The target was a saccharopine dehydrogenase NADP binding domain-containing protein from Bacillales.

Target sequence: MMKQDIVVVGGYGHVGGQICKMLGDVYPGRVYAAGRRLEQAESFCQTMNGKVKPLQLTADESVDWQWLERTKLVIMCIDQESPAFARKCLMNGTHYMDISAKGSFLSQLEKLNAESCEATGVLSVGLALV

Starting nanobody, numbered sequentially along the chain: QVQLQESGGGLVQAGGSLRLSCAASGGTFSWYPVAWFRQAPGKAREFAAGIDDDGSRTDYEDSVKGRFTISRDNAKNTMYLQMNSLKPEDTAVYYCAADRVNTLGIRRDPEDYGYWGKGTQVTVSS

Predicted structure:
């Protein structure tokens, strides 16, 4: 019903992990450390006092869209060569922030923003981490 | 990893009620969507009901909708299945399962679940 969750892709890496820790303090229980390796996500989340939860993401187009229905924001911390994942987020009404993408991706993301009326994709360069 | 144990099965007359419990240990229960599956004699294991990790969404197989209610209490590491208006067709071994991939969705395919209990028998007599 309501989009409440924040999904950090690459969330158990160095940068993603710091983002998860900070957001988990502000939004406890709504932050997911996501990536392909569930065991690594679980190990990271064991240190978070229940504030951050693991999420395994698959890259397959057949992946169930149900997780996007709950997701307000995706923060992408790994390189994407294609806008396909960002497009899925925006077309589902999920906001998208990319902190690792090259400037050429900005043009692609702005085209997606023009196609979406429900959500916005942004690039964030040099995201301040405490 | 998470270990699951069902309880509450038994013999009940048609029209009666049972409440199944699934207790979790050895992991963080609140991380996982969980579900009840059932296996009737001579049939494949089939989805009965599922609930997401925080309990905000539920899903039911059509033949149990309106009669069964799934719930969870993450503080007690327990999931429940309240079964009302039981029919002989509900006779099965009922299994508690947790979604090992933790995709936030409620999946109906038993192959998407990585943690399973041993099952509890429910027998509904006419």
């Amino acid at each position: 019903m309501m989009k409440q969750d924040i999904v950090v892709v690459g969330g158990y890496g160095h940068v993603g992990g710091q983002i998860c820790k900070m957001l988990g303090d502000v939004y406890p229980g709504r932050v997911y450390a996501a990536g392909r390796r569930l065991e690594q996500a679980e190990s990271f989340c064991q240190t978070m006092n229940g504030k951050v939860k693991p999420l395994q993401l698959t890259a397959d187009e057949s992946v169930d869209w149900q997780w996007l229905e709950r997701t307000k924001l995706v923060i992408m911390c790994i390189d994407q060569e294609s806008p396909a994942f960002a497009r899925k987020c925006l077309m589902n009404g999920t906001h998208y922030m990319d902190i690792s993408a090259k400037g050429s991706f900005l043009s692609q993301l702005e085209k997606l923003n023009a196609e979406s009326c429900e959500a916005t994709g942004v690039l964030s360069v040099g995201l301040a981490l405490v | 990893q998470v270990q699951l144990q069902e309880s509450g099965g038994g013999l009940v007359q048609a029209g009666g009620s049972l409440r199944l419990s699934c207790a979790a240990s050895g992991g963080t229960f609140s991380w996982y969507p969980v579900a009840w599956f059932r296996q009737a004699p001579g049939k494949a294991r089939e989805f009965a009901a599922g609930i997401d990790d925080d309990g905000s969404r539920t899903d039911y197989e059509d033949s149990v909708k309106g009669r069964f209610t799934i719930s969870r209490d993450n503080a007690k590491n327990t999931m429940y299945l309240q079964m009302n208006s039981l029919k002989p067709e509900d006779t099965a071994v009922y299994y508690c399962a947790a979604d090992r991939v933790n995709t936030l969705g409620i999946r109906r395919d038993p192959e998407d679940y990585g943690y399973w209990g041993k099952g509890t028998q429910v027998t509904v007599s006419s």

All structures and outcomes described here were computational predictions, not laboratory measurements.

The predicted effect of D54M/R57P was, in short, much worse binding than the starting design, which was the initial reference. In CDR2, Asp54 had formed a salt bridge with target Arg70, and Arg57 with target Glu69. The mutant lacked both charges and could not be placed reliably on the target. Proline may also have strained the backbone.

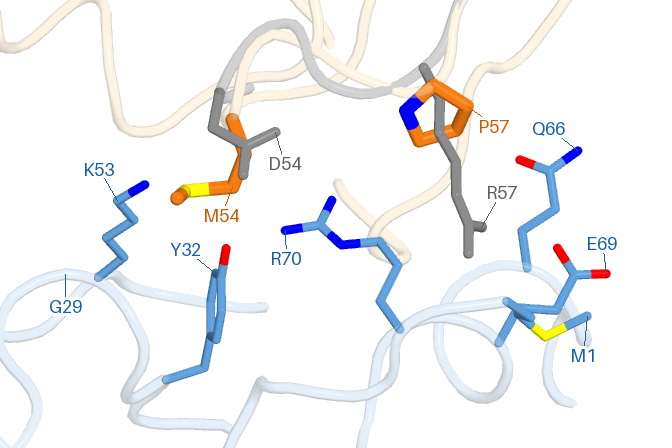
D54M/R57P near target Glu69 and Arg70, with old side chains in gray, new ones in orange and target residues in blue. Throughout, dashed lines are the polar contacts of just the one model drawn; only those that persist from model to model count as bonds in the text.

The Y115L mutant was predicted to bind more strongly and became the reference. Neither side chain at this CDR3 position made a stable target contact, so the effect was presumably indirect. Elsewhere, binder Arg57 and Arg100 gained packing against target Met1 and Leu38, respectively, and binder Thr103 hydrogen-bonded to the backbone of target Pro54.

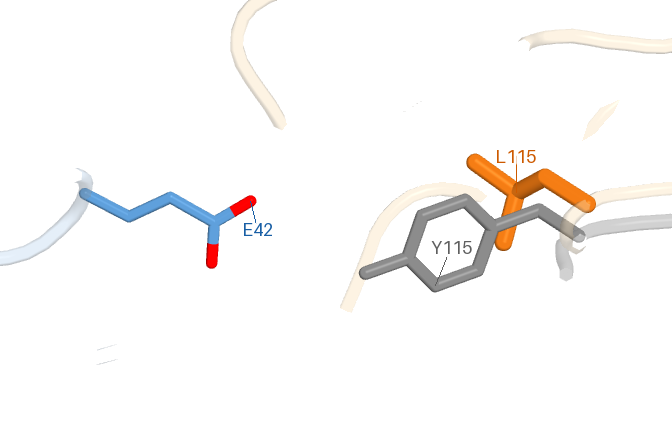
Y115L with target Glu42.

Y32R/D99E/V101T appeared to impair predicted binding severely. Binder Tyr32 in CDR1 had hydrogen-bonded to target Glu42, and Val101 in CDR3 had met target Gln56 through both backbone and side chain, while Asp99 had no lasting contact. Although arginine could in principle pair with that glutamate, no credible complex emerged, and the substitutions were discarded.

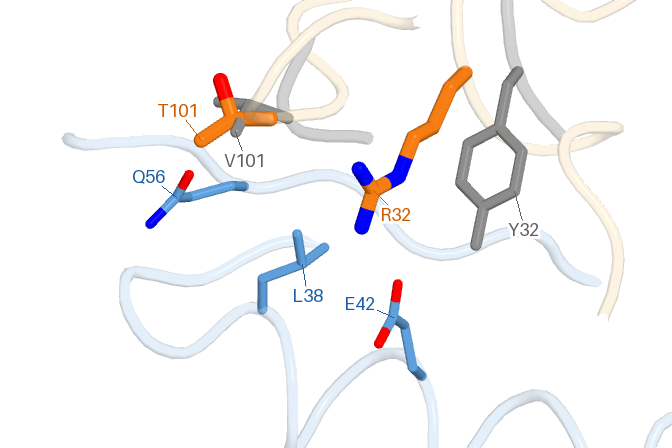
Y32R and V101T with target Leu38, Glu42 and Gln56.

The modelled complex with D99E/V101T/L104F was likely tighter than the reference, and all three substitutions were carried forward. Phe104 kept the packing of leucine against target Tyr32, Leu55 and Trp67 and added Arg70, suggesting that a ring filled this largely hydrophobic patch well. Thr101, similar in shape to valine but bearing a hydroxyl, hydrogen-bonded to target Gln56 and packed against Leu38. Glu99 had no stable contact. Binder Ser30 and Asn102 gained backbone hydrogen bonds to target Lys53 and Gln56, respectively, while binder Arg100 lost its contacts with target Leu38 and Glu42. The shared D99E/V101T pair cast suspicion on Y32R in the preceding mutant, although L104F also differed between them.

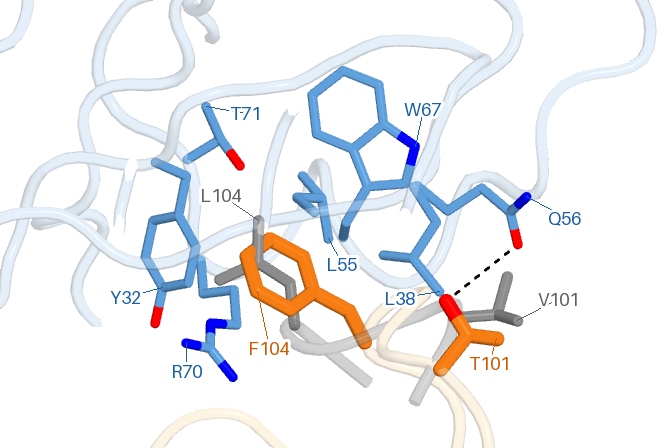
V101T and L104F with target Tyr32, Leu38, Leu55, Gln56, Trp67 and Arg70.

For D53V/T103S/F104L, the prediction was far worse, with no dependable binding mode. Binder Asp53 had bridged target Lys53 and Arg70 and hydrogen-bonded to target Tyr32, none of which a valine side chain could do. Binder Thr103, which had rested on target Gln56, and Phe104 were both made smaller. Losing the acid was a plausible cause but was not tested alone.

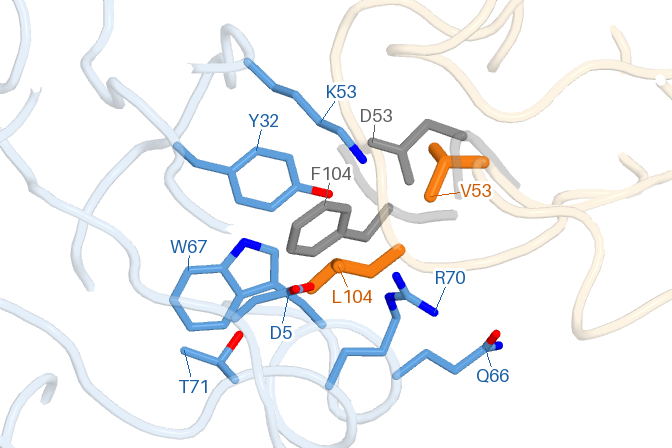
D53V and F104L with target Tyr32, Lys53, Trp67 and Arg70.

The W31K/Y32K/N102S mutant was expected to bind much more weakly and also gave no trustworthy structure. Binder Trp31 had covered target Glu42, Cys45 and Gln46 on a helix and Lys53 and Pro54 on a strand, a broad surface that lysine probably could not cover. Binder Tyr32, bonded to target Glu42, and Asn102, lying against target Leu55 and Gln56, were replaced at the same time.

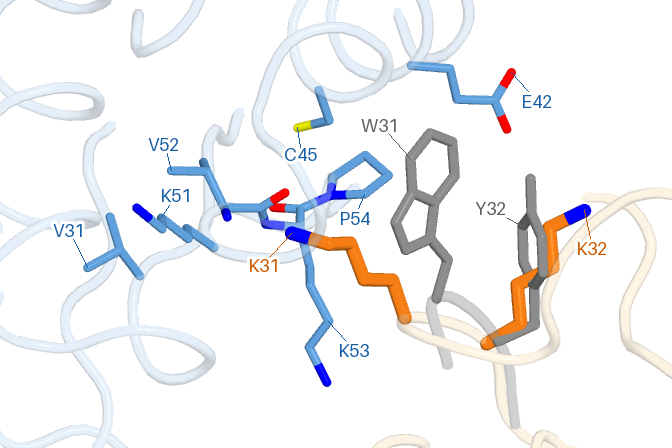
W31K/Y32K laid onto the earlier design's pose, with target Glu42, Cys45, Lys53 and Pro54.

D52N/F104L appeared to weaken modelled binding greatly. Binder Asp52 in CDR2 had formed a salt bridge with target Arg70, which the neutral asparagine only grazed. Leu104 kept the same partners as phenylalanine, suggesting that the missing charge mattered, though the substitutions were not separated. The backbone hydrogen bonds of binder Ser30 and Asn102 also disappeared.

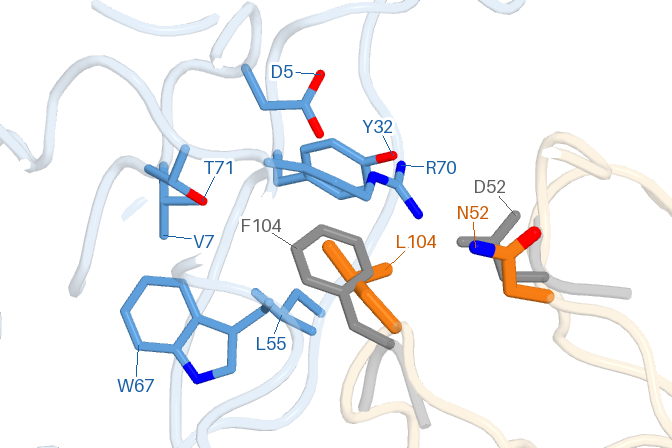
D52N/F104L with target Tyr32, Leu55, Trp67 and Arg70.

The complex bearing R107K was predicted to be far looser than the reference. Both side chains at this CDR3 position were positive, and neither engaged the target consistently. Binder Thr101 lost its hydrogen bond to target Gln56, but the contacts did not explain so large an effect.

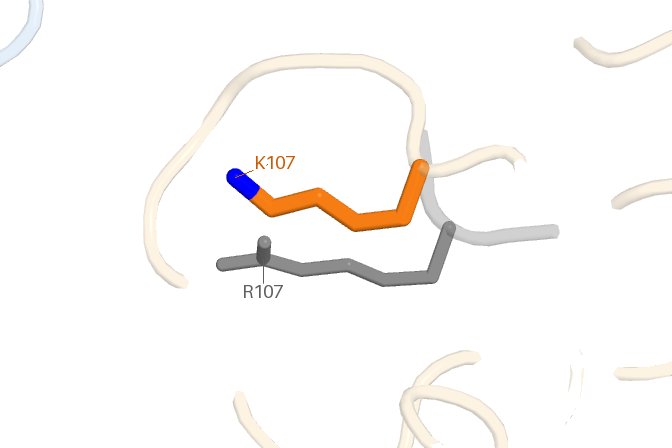
R107K, with no target residue close enough to be drawn.

The computed verdict on R57Y/F104L/D112F was much worse. Binder Arg57 had packed against target Met1, whereas tyrosine only skimmed Met1, Gln66 and Glu69. Position 112 in CDR3 had no stable contact before or after. Leu104 left the patch around target Trp67 for Asp64. Since leucine had occupied that patch in other designs, the combination may have displaced the loop.

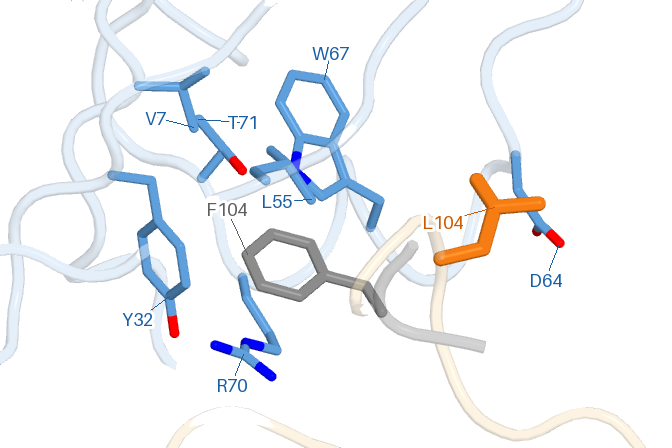
F104L with target Tyr32, Leu55, Asp64, Trp67 and Arg70.

The W31F/D53E/T103P mutant was predicted to bind far less strongly, and its pose shifted. The smaller ring of binder Phe31 no longer reached target Glu42 or Lys53. Binder Glu53 retained the salt bridge to target Lys53 but lost target Tyr32 and Arg70, and binder Asp52 also lost Arg70. Binder position 103 moved from target Gln56 to Leu55. Side-chain size therefore seemed to matter even where aromatic or acidic character was preserved.

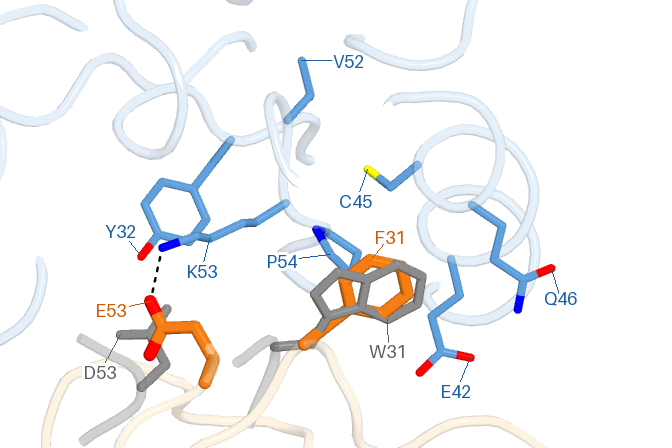
W31F/D53E with target Tyr32, Glu42, Cys45, Gln46, Lys53 and Pro54.

N102L appeared to reduce predicted affinity sharply. Binder Asn102 had packed against target Leu55 and paired its backbone with that of Gln56, whereas leucine held no stable contact. Binder Thr101 lost its hydrogen bond to target Gln56, and Phe104 its packing on target Leu55. Asparagine may have supported the loop shape needed along this strand. New salt bridges from binder Arg100 to target Glu39 and Glu42 did not compensate.

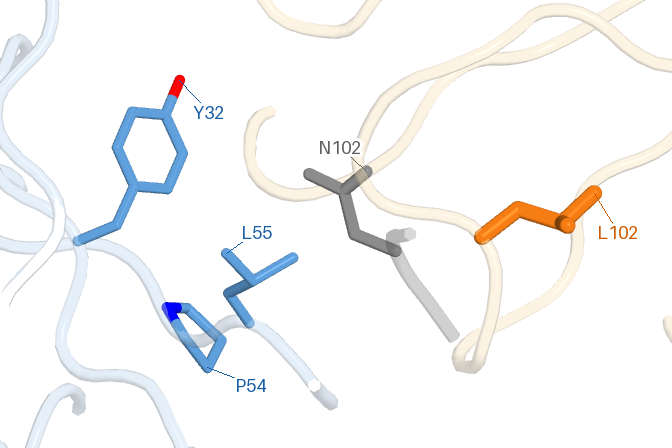
N102L with target Tyr32, Pro54 and Leu55.

The modelled complex with T101A/I106T was likely looser than the reference. Binder Ala101 still packed against target Leu38 and Gln56 but lacked the hydroxyl to hydrogen-bond with the latter. Binder position 106 only brushed target Gln66 in both designs, making the lost hydrogen bond the more apparent explanation.

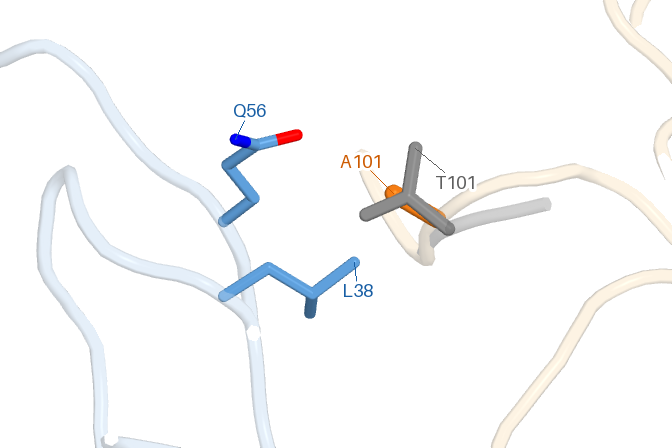
T101A with target Leu38 and Gln56.

For R107K/L115Y, the prediction was better, and this mutant became the reference. Neither position held a stable target contact before or after, and the gain was packing of binder Asp53 against target Lys53. R107K alone had been strongly unfavorable, and Leu115 had earlier outperformed tyrosine. These positions evidently depended on their sequence context, in a way the contacts did not explain.

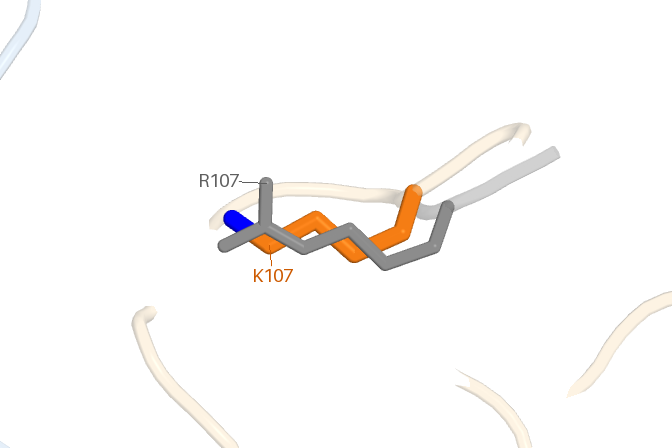
R107K, shown without target residues because none lay close enough.

The D53N/F104Y/G105D mutant was expected to bind more weakly. Binder Asn53 hydrogen-bonded to target Tyr32 and Arg70 but lost the salt bridges to target Lys53 and Arg70. Binder Tyr104 kept most of the ring packing and hydrogen-bonded to target Asp5, though it no longer packed against Val7. Binder Asp105, replacing a glycine that grazed target Gln66, lay near the like charge of target Asp64. Poorer charge matching may have outweighed the new hydrogen bonds.

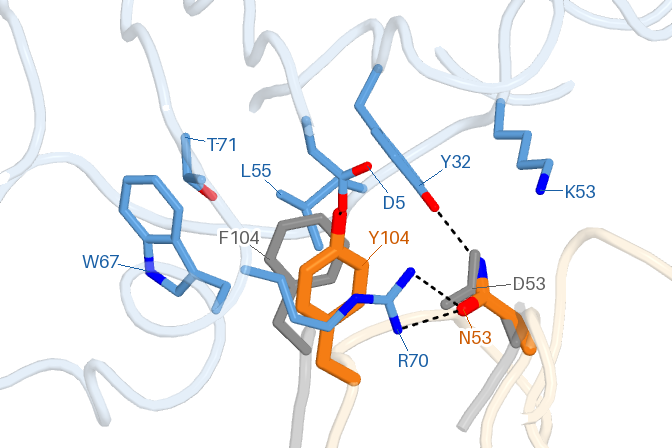
D53N and F104Y with target Asp5, Tyr32, Lys53, Trp67 and Arg70.

G105F appeared to impair modelled binding. The ring added packing against target Asp64 and Gln66, but binder Asp53, Asn102 and Phe104 lost packing against target Lys53, Leu55 and Asp5, respectively. Both replacements of Gly105 had thus occurred in less favorable mutants, suggesting that its small size or flexibility helped seat CDR3.

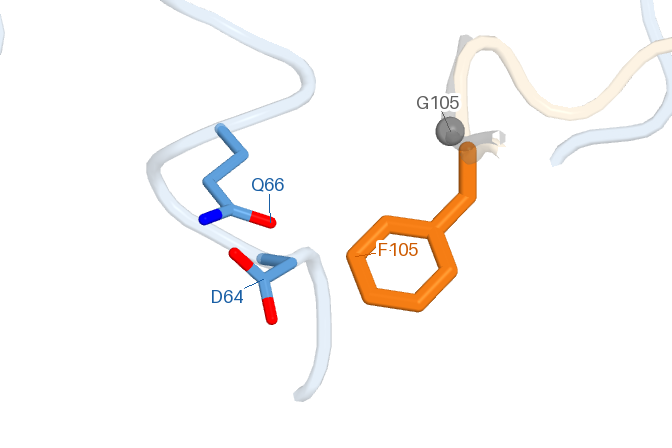
G105F with target Asp64 and Gln66.

The complex bearing W31N/R57K was predicted to be much looser. Binder Lys57 preserved the salt bridge to target Glu69, but Asn31 retained only target Pro54 from the wide footprint of tryptophan. Binder Asp53 also lost packing against target Tyr32 and Lys53. Removal of the indole was the likelier cause, consistent with the other mutants at position 31.

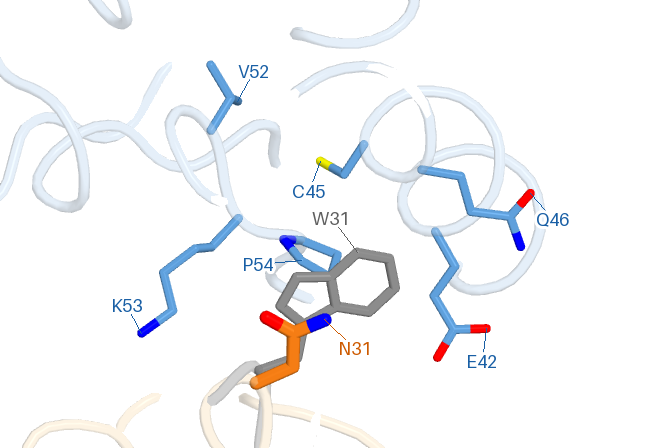
W31N with target Glu42, Cys45, Gln46, Lys53 and Pro54.

The predicted effect of R57Y was, in a word, neutral, and the reference was retained. Binder position 57 exchanged its salt bridge with target Glu69 for packing against Arg70, while binder Thr103 gained packing against target Gln56. The positive charge therefore seemed dispensable in this background.

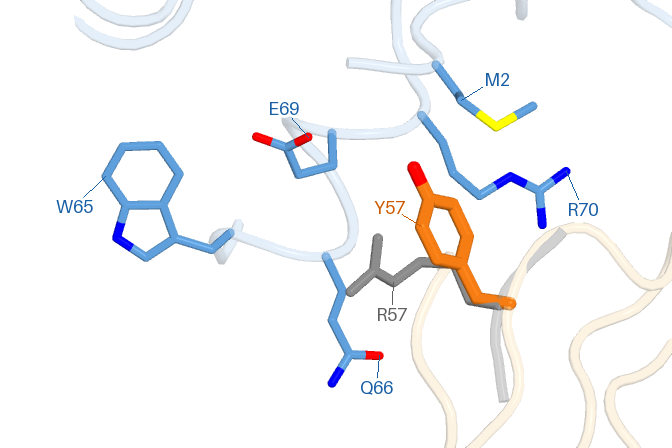
R57Y with target Gln66, Glu69 and Arg70.

The best design overall carried D99E/V101T/L104F/R107K, with Tyr115 restored. It was predicted to bind far better than the starting nanobody, through a confidently modelled interface.

Final sequence: QVQLQESGGGLVQAGGSLRLSCAASGGTFSWYPVAWFRQAPGKAREFAAGIDDDGSRTDYEDSVKGRFTISRDNAKNTMYLQMNSLKPEDTAVYYCAAERTNTFGIKRDPEDYGYWGKGTQVTVSS

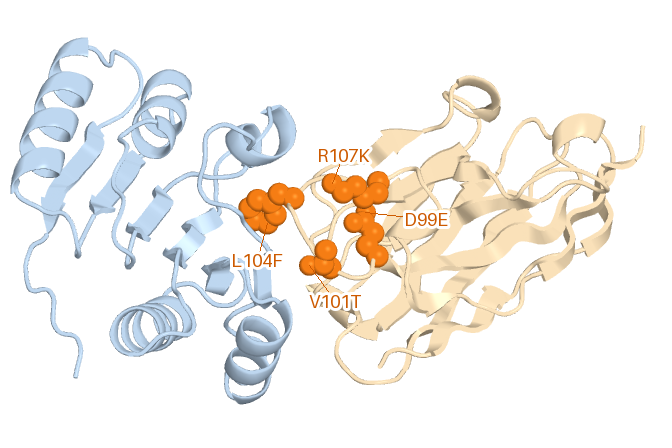
The final complex, with the target in pale blue, the binder in pale orange and side chains differing from the start as orange spheres.

Taken together, the predictions favored a large aromatic residue, tryptophan, at binder position 31 to span the target's Glu42–Gln46 helix and Lys53–Pro54 strand, with binder Tyr32 hydrogen-bonding to target Glu42. They favored short acidic side chains at binder positions 52 to 54 facing target Arg70, with Asp53 also engaging target Lys53 and Tyr32. In CDR3, they favored a small hydrogen-bonding threonine at 101 and asparagine at 102 along target Leu55–Gln56, phenylalanine at 104 against target Val7, Tyr32, Leu55, Trp67 and Arg70, and glycine at 105. Position 57 tolerated tyrosine, while positions 107 and 115 were best judged in combination. The changes to avoid, mostly inferred from combined substitutions, were shrinking binder Trp31, making binder Tyr32 basic, neutralizing the CDR2 aspartates or lengthening Asp53, placing leucine at 102, and adding bulk or negative charge at 105.